Interviewer: The target is an ArsR family transcriptional regulator from Bacillota, possibly just one domain: MEENFILEKKKFIENYNLARPIMTILGDEVRQEILLTLIETGGTGGIRVGEIQKRSHVSRSAVSHHLKILLNAGIINMRREGTKNYYYIDFDDSTVKPVILFWQQVEPMLKRCIKERESRG

The starting design is a 90-residue minibinder: SEKERAYLRLYAKGKAAAARALQIEDDNEAFALVKRTLDEAVAEIEREGIFTPEEFKFVKAFSRSALLRFLVQLILRRRARERREGGEGQ

Predicted structure:
């Protein structure tokens, strides 16, 4: 195996490992539905659990559980008005940047793998 | 190999679908377009019979990961829209 290809694979794996934690959090279908709901209601100052639950097929307690996961991951935030909690998308670019960078390398790596196999023949 | 080229086709179809979907204002409709395109591409690959059942699990995982990339694009789109609205609404 060529040294350049070994280095390319190592860099690809490093990028994957940087992206993996956030991809794991985003991989849950219920969390995806919640995020789509928050995306659609953007600019409204946030949305309450009950409204999120109405657009979901899971219980209120399950929605709350997933919101806590998204909060802890730094993908969403929460503000209070009295006893009401409003959830909204709020994150630093650094939170999602590893996913973007990983996916920029997928096509080049696939093409490189095909080229390496053909050159060995 | 034909397996690696199948992954490249799946990637390319997802990328093209994502580019088209970003022209759709409705985020649910945009997400559904990309998901449908990827699911159809995965089904086509399954019918080609290139992969064993165990290998095909990874094809499906790859497709799911491509969908996650598009979800990130939608999130960034919404944030950019809100930053413009917040900065220009003064």
């Amino acid at each position: 195996m060529e040294e350049n290809f070994i280095l390319e694979k190592k860099k690809f794996i490093e990028n994957y490992n940087l992206a993996r934690p956030i991809m794991t959090i985003l991989g849950d279908e219920v969390r995806q539905e919640i995020l789509l709901t928050l995306i659609e209601t953007g600019g409204t100052g946030g949305i309450r659990v009950g409204e999120i639950q109405k657009r979901s097929h899971v219980s209120r307690s399950a929605v709350s559980h997933h919101l806590k996961i998204l909060l802890n991951a730094g993908i969403i935030n929460m503000r209070r008005e009295g006893t009401k909690n409003y959830y909204y998308i709020d994150f630093d670019d650094s939170t999602v940047k590893p996913v973007i960078l990983f996916w920029q390398q997928v096509e080049p790596m696939l093409k490189r793998c095909i080229k390496e196999r053909e050159s060995r023949g | 190999s034909e397996k690696e080229r199948a992954y490249l086709r799946l990637y390319a179809k997802g990328k093209a679908a994502a580019a088209r979907a970003l022209q759709i204002e409705d985020d649910n409709e945009a997400f559904a377009l990309v998901k449908r395109t990827l699911d159809e591409a995965v089904a086509e690959i399954e019918r080609e019979g290139i992969f064993t059942p165990e290998e095909f699990k990874f094809v499906k995982a790859f497709s799911r990961s491509a969908l996650l990339r598009f979800l990130v694009q939608l999130i960034l789109r919404r944030r950019a829209r809100e930053r413009r609205e917040g900065g220009e609404g003064q």

How does it sit?

Designer: Binder helix 3 lies along a largely hydrophobic surface that includes target M23, L36, I39, F91 and W103. Helix 1 runs beside target V106 to E118, and helix 2 meets target L36, I39 and E40. Every structure and binding outcome here is a prediction, with nothing measured.

Interviewer: Each step mutates the reference, the best binder so far. What does R78M in helix 3 do?

Designer: It scores above the start and becomes the reference. Arginine hydrogen-bonds to the backbone of target I39. Methionine gives that up, keeps the packing on I39 and G42, and reaches target I89. A flexible, nonpolar chain probably suits this greasy patch.

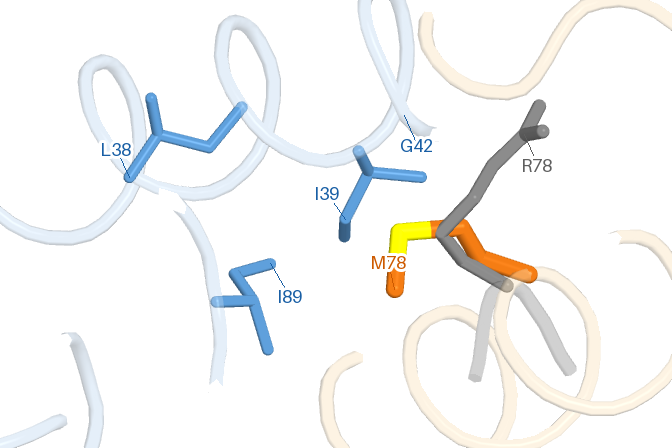
R78M near target L38, I39, G42 and I89, with the old side chain gray, the new one orange and target residues blue. Each close-up shows one of several predicted models, with close polar atoms joined by dashes; the discussion ignores those that don't recur across predictions.

Interviewer: And F31M, in helix 2?

Designer: The calculation disfavors it. Both side chains touch target L36, but binder L68 loses target G27 and Q32. The ring may help support the neighboring packing.

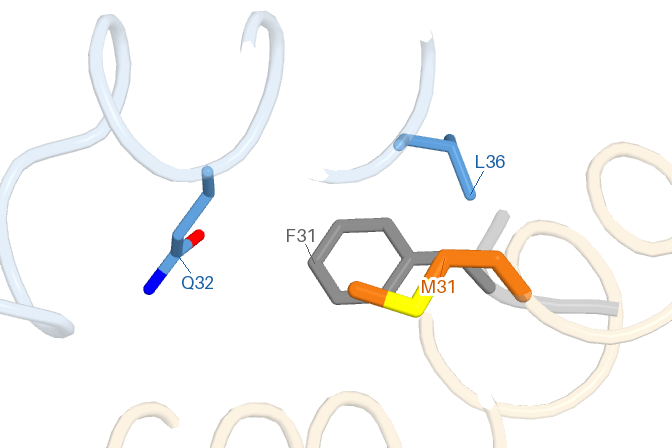
F31M with target Q32 and L36.

Interviewer: What about A66L and L76F, both in helix 3?

Designer: The pair comes out ahead in the prediction, and both carry forward. Position 66 touches target W103 either way. L76 only grazes target I100, whereas phenylalanine rests against F91, V96 and I100, though binder V72 loses the latter two. The ring plausibly fills this hydrophobic site better, but this step can't divide the credit.

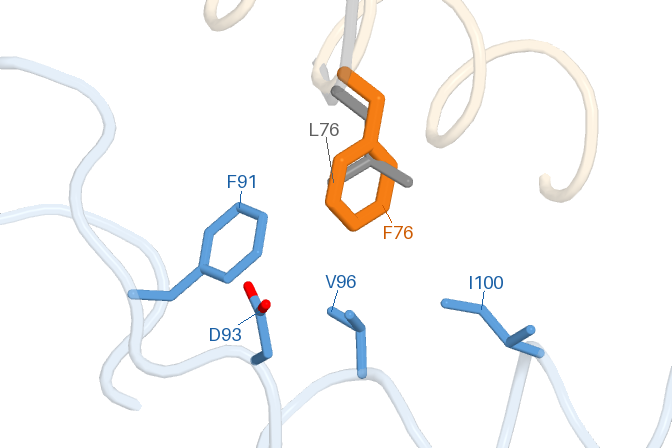
L76F among target F91, D93, V96 and I100.

Interviewer: How does L71Q fare, in the same helix?

Designer: It ranks far lower. Leucine lies against target Q32 and L36. Glutamine adds a hydrogen bond to Q32's backbone but loses L36, apparently a poor exchange for nonpolar packing.

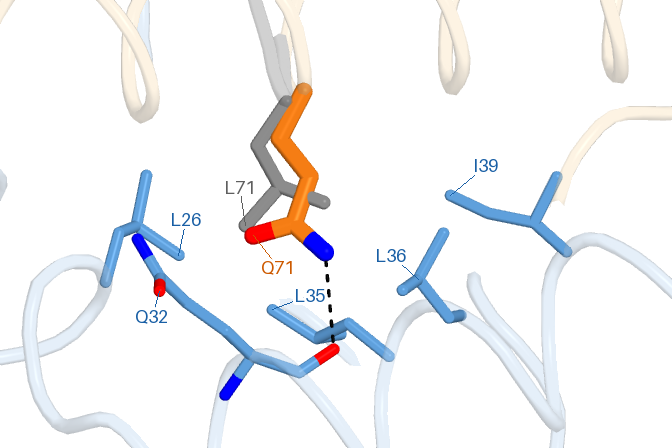
L71Q with target L26, Q32, L35, L36 and I39.

Interviewer: Suppose R5M, F31E and L67M come together, one per helix.

Designer: That design is much less likely to bind, by the model. M5 keeps target I114 but loses the salt bridge to E118. E31 puts a charge against hydrophobic target L36, and position 67 loses its faint touch on target Q32. Either of the first two could be costly, though none is isolated.

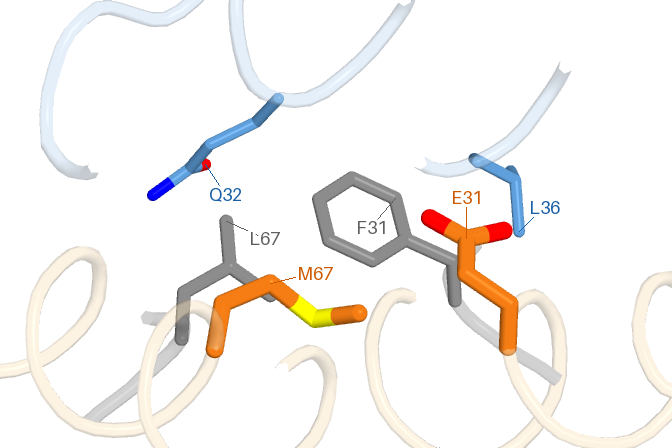
F31E and L67M near target Q32 and L36.

Interviewer: And S65Q, in helix 3?

Designer: It scores level with the reference, so serine stays. The longer side chain trades target W103 for M23, perhaps an even exchange.

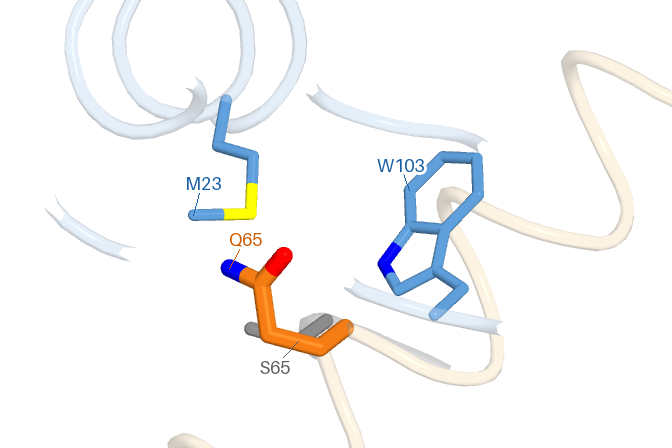
S65Q with target M23 and W103.

Interviewer: What happens with R5L, L66W and L71V?

Designer: They fall far behind in the prediction. The model can't place this binder reliably, so the new contacts are unknown. Leucine can't form R5's salt bridge, tryptophan might crowd target W103, and valine may fall short of target L36, but those are guesses.

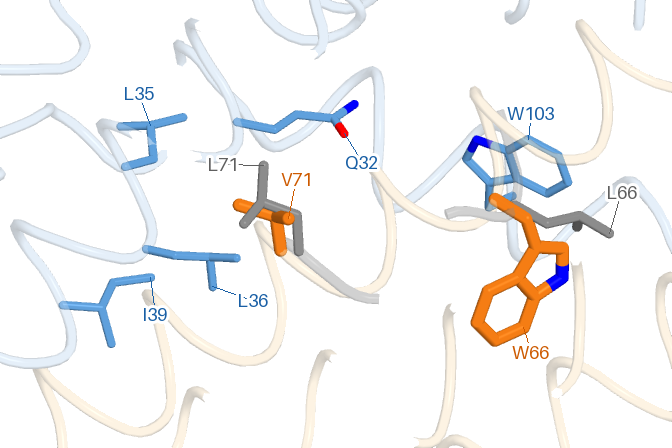
L71V and L66W with target Q32, L35, L36, I39 and W103.

Interviewer: Take E4Y in helix 1, with the reversions L66A and M78R.

Designer: The combination ranks lower. Tyrosine lies on target C113, I114 and R117 but forfeits glutamate's salt bridge to R117. A66 still touches target W103, while R78 regains its hydrogen bond and loses target G42 and I89. That fits the earlier preference for methionine, though all three may contribute.

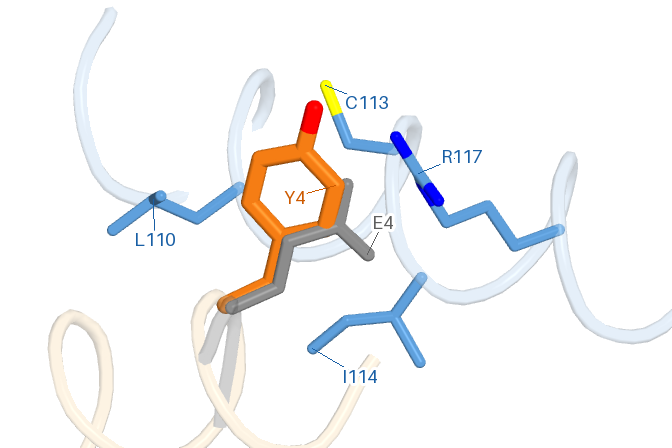
E4Y beside target L110, C113, I114 and R117.

Interviewer: What of N28R in helix 2 with R69L in helix 3?

Designer: The calculation has no clear preference, and neither is kept. Asparagine hydrogen-bonds to target E40, while arginine forms salt bridges with E33 and E40 and a hydrogen bond to T37. Position 69 stays on target W103. Binder Y11 loses target V106 and binder R79 loses its packing on F91, so gains and losses may cancel.

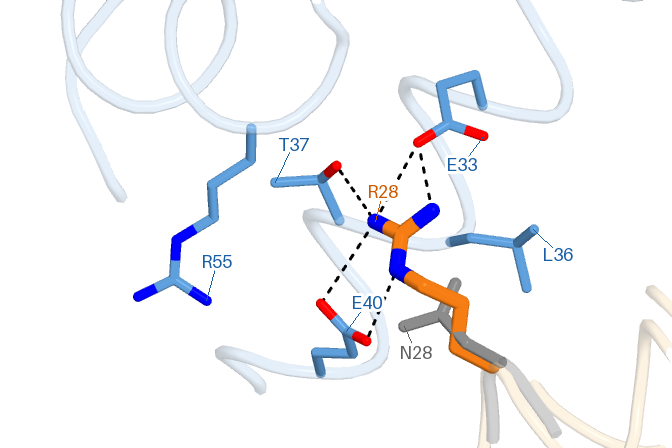
N28R with target E33, L36, T37, E40 and R55.

Interviewer: And R69M with R79K, both in helix 3?

Designer: They score below the reference. M69 adds target I100 to its contact with W103. K79 keeps the salt bridge to target D93, but hydrogen-bonds to F91's backbone instead of packing on that residue. Arginine's flat end may suit these aromatic neighbors better, though the mutations aren't separated.

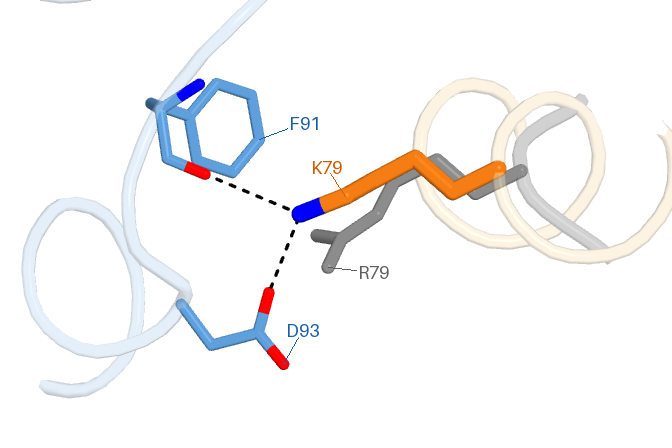
R79K beside target F91 and D93.

Interviewer: How about Y7F, F31Y and I75K, across the three helices?

Designer: The calculation strongly disfavors them, and no dependable binding arrangement emerges. In the reference, Y7 touches target L110, F31 touches L36, and I75 nestles among I39, I89 and F91. The aromatic swaps are conservative, so I suspect the charge entering that hydrophobic cluster.

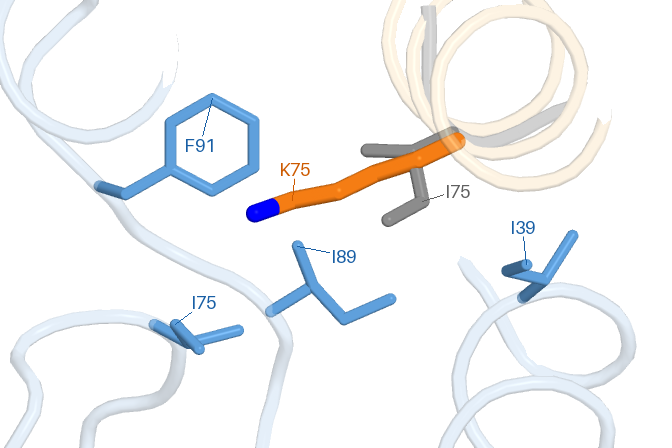
I75K, laid onto the earlier design's pose, with target I39, I75, I89 and F91.

Interviewer: What do L8D in helix 1 and L67I in helix 3 do?

Designer: They come out behind in the prediction. L8 covers target L110 and K111, whereas aspartate touches only I114. Position 67 goes from grazing target Q32 to no stable contact. Losing the hydrophobic side chain at 8 seems the likelier cost.

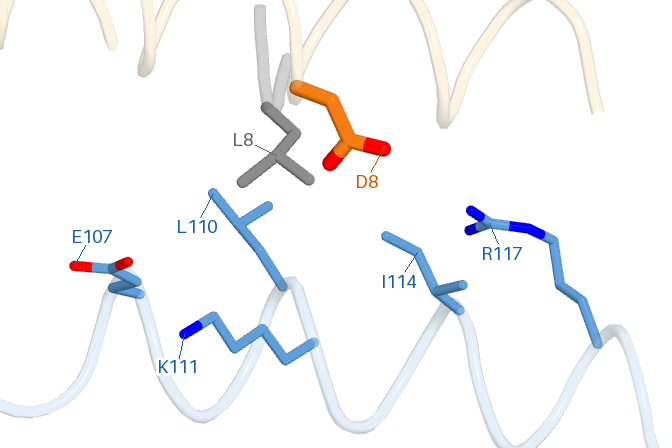
L8D with target E107, L110, K111, I114 and R117.

Interviewer: And E4R with S65V and E82S in helix 3?

Designer: By the model, binding is less likely. R4 replaces a salt bridge with a like charge near target R117. S82 loses the hydrogen bond to target G43's backbone and only brushes G42 and G43. V65 adds target M23 to W103, but that apparently can't offset the other changes.

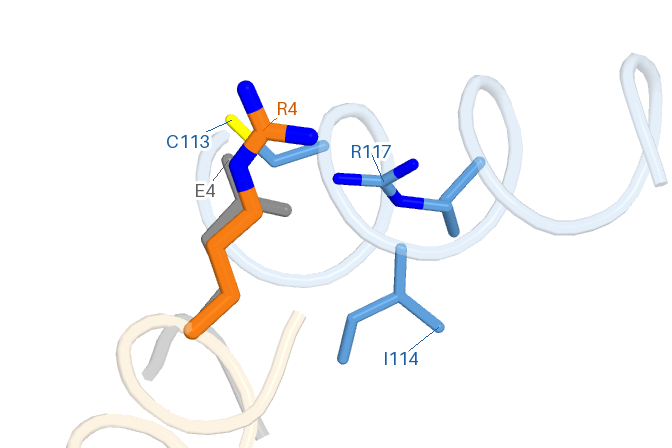
E4R near target C113, I114 and R117.

Interviewer: What if F76L is made alone?

Designer: It ranks lower. Leucine only skims target I100, where phenylalanine covers F91, V96 and I100. This isolates position 76 and supports the idea that the larger ring fills the site better.

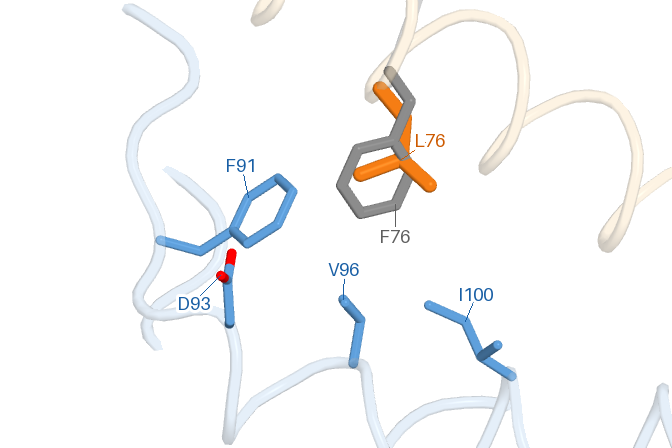
F76L among target F91, D93, V96 and I100.

Interviewer: Consider L67M with R69E.

Designer: That scores far below the reference. Position 67 still grazes target Q32 and E69 still touches W103, but binder L71 shifts from target L36 to I39. A negative charge may suit tryptophan's electron-rich ring poorly. However, L67M appears in another large drop, so it can't be cleared.

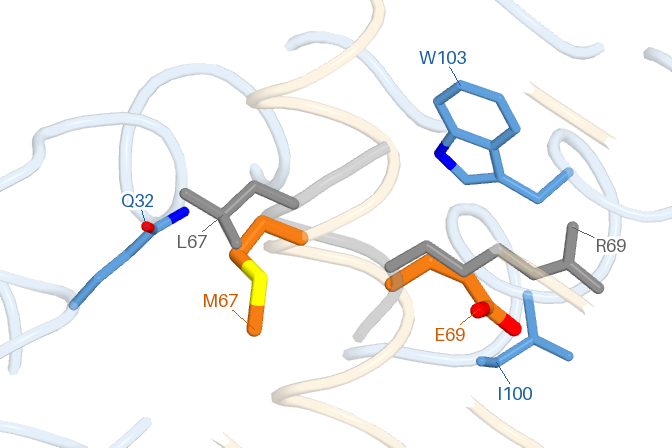
R69E and L67M with target Q32, I100 and W103.

Interviewer: What about D27I in helix 2, with L71F and E82D?

Designer: They rank much lower. Position 27 keeps target I39. F71 trades target Q32 for L35 and I39 while keeping L36, and binder I75 loses target I89, so the ring may disturb nearby packing. The shorter D82 also loses the hydrogen bond to target G43.

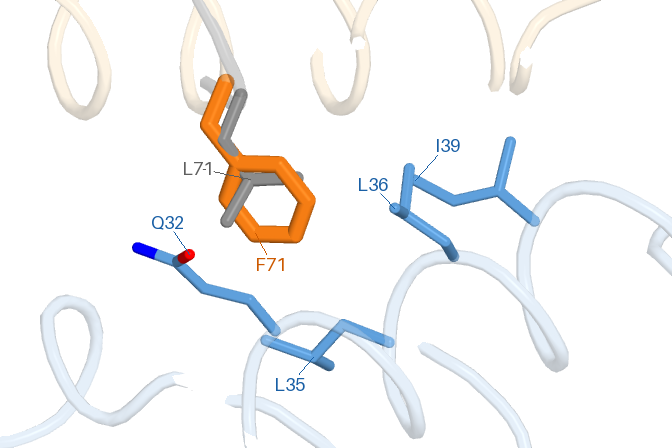
L71F with target Q32, L35, L36 and I39.

Interviewer: And S1A at the N-terminus, with N28R and L33F in helix 2?

Designer: The calculation favors this set, and all three enter the reference. S1 only brushes target R117, while alanine settles on I114. R28 again pairs with target E33 and E40 and hydrogen-bonds to T37, and it also lies against L36. Position 33 has no stable target contact either way. Charge pairing is a plausible explanation, but N28R is never tested alone, and with R69L it gives no gain.

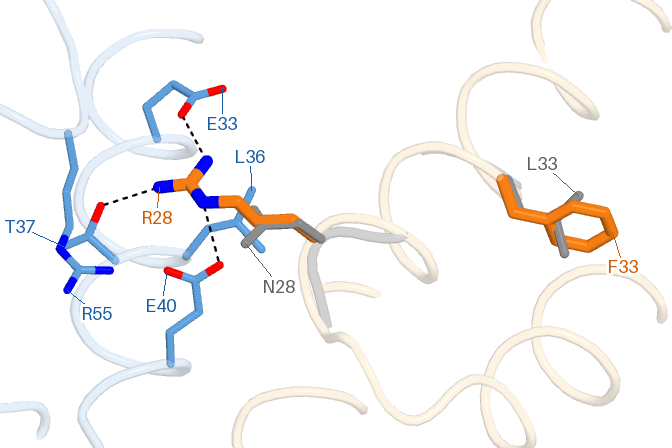
N28R and L33F with target E33, L36, T37, E40 and R55.

Interviewer: How do L8I, L66Q and L71A fare?

Designer: They come out far behind in the prediction. I8 keeps target L110 and K111 and adds I114. Q66 touches target W103, which L66 no longer does steadily. A71 loses target L36 and hardly reaches I39. Alanine probably leaves a gap, and every variant replacing L71 drops sharply.

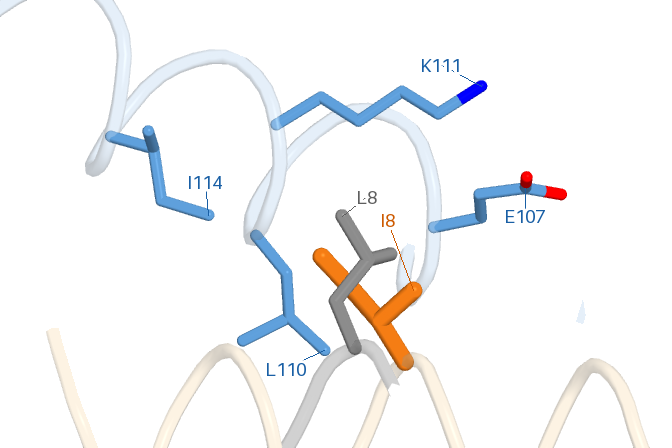
L8I with target E107, L110, K111 and I114.

Interviewer: Which design is best overall?

Designer: The one carrying S1A, N28R, L33F, A66L, L76F and R78M. It ranks far higher than the start, with a confidently predicted interface: AEKERAYLRLYAKGKAAAARALQIEDDREAFAFVKRTLDEAVAEIEREGIFTPEEFKFVKAFSRSLLLRFLVQLIFRMRARERREGGEGQ

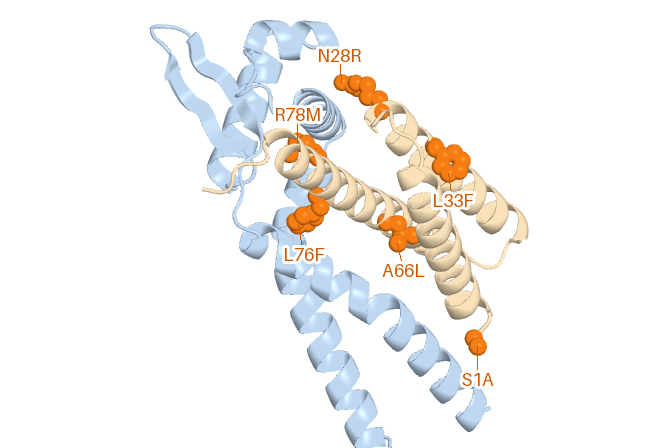
The final complex, with the target pale blue, the binder pale orange and side chains that differ from the start as orange spheres.

Interviewer: So what does this target want from a binder?

Designer: The predictions favor a well-fitted hydrophobic face on binder helix 3: leucine at 71 against target L36, phenylalanine at 76 by V96 and I100, and methionine at 78 reaching I89. Single mutations support those, and also phenylalanine over methionine at binder 31. Binder L8, L68 and I75 supply further nonpolar packing.

Around that core, with evidence only from combined mutations, the predictions favor complementary charges: binder E4 by target R117, R5 by E118, R28 by E33 and E40, and R79 by D93. They also lean toward keeping binder R69 on target W103 and binder E82 within reach of target G43. They argue against charges at binder 8, 31 and 75, a positive charge at 4, a negative one at 69, and polar, smaller or bulkier replacements for L71.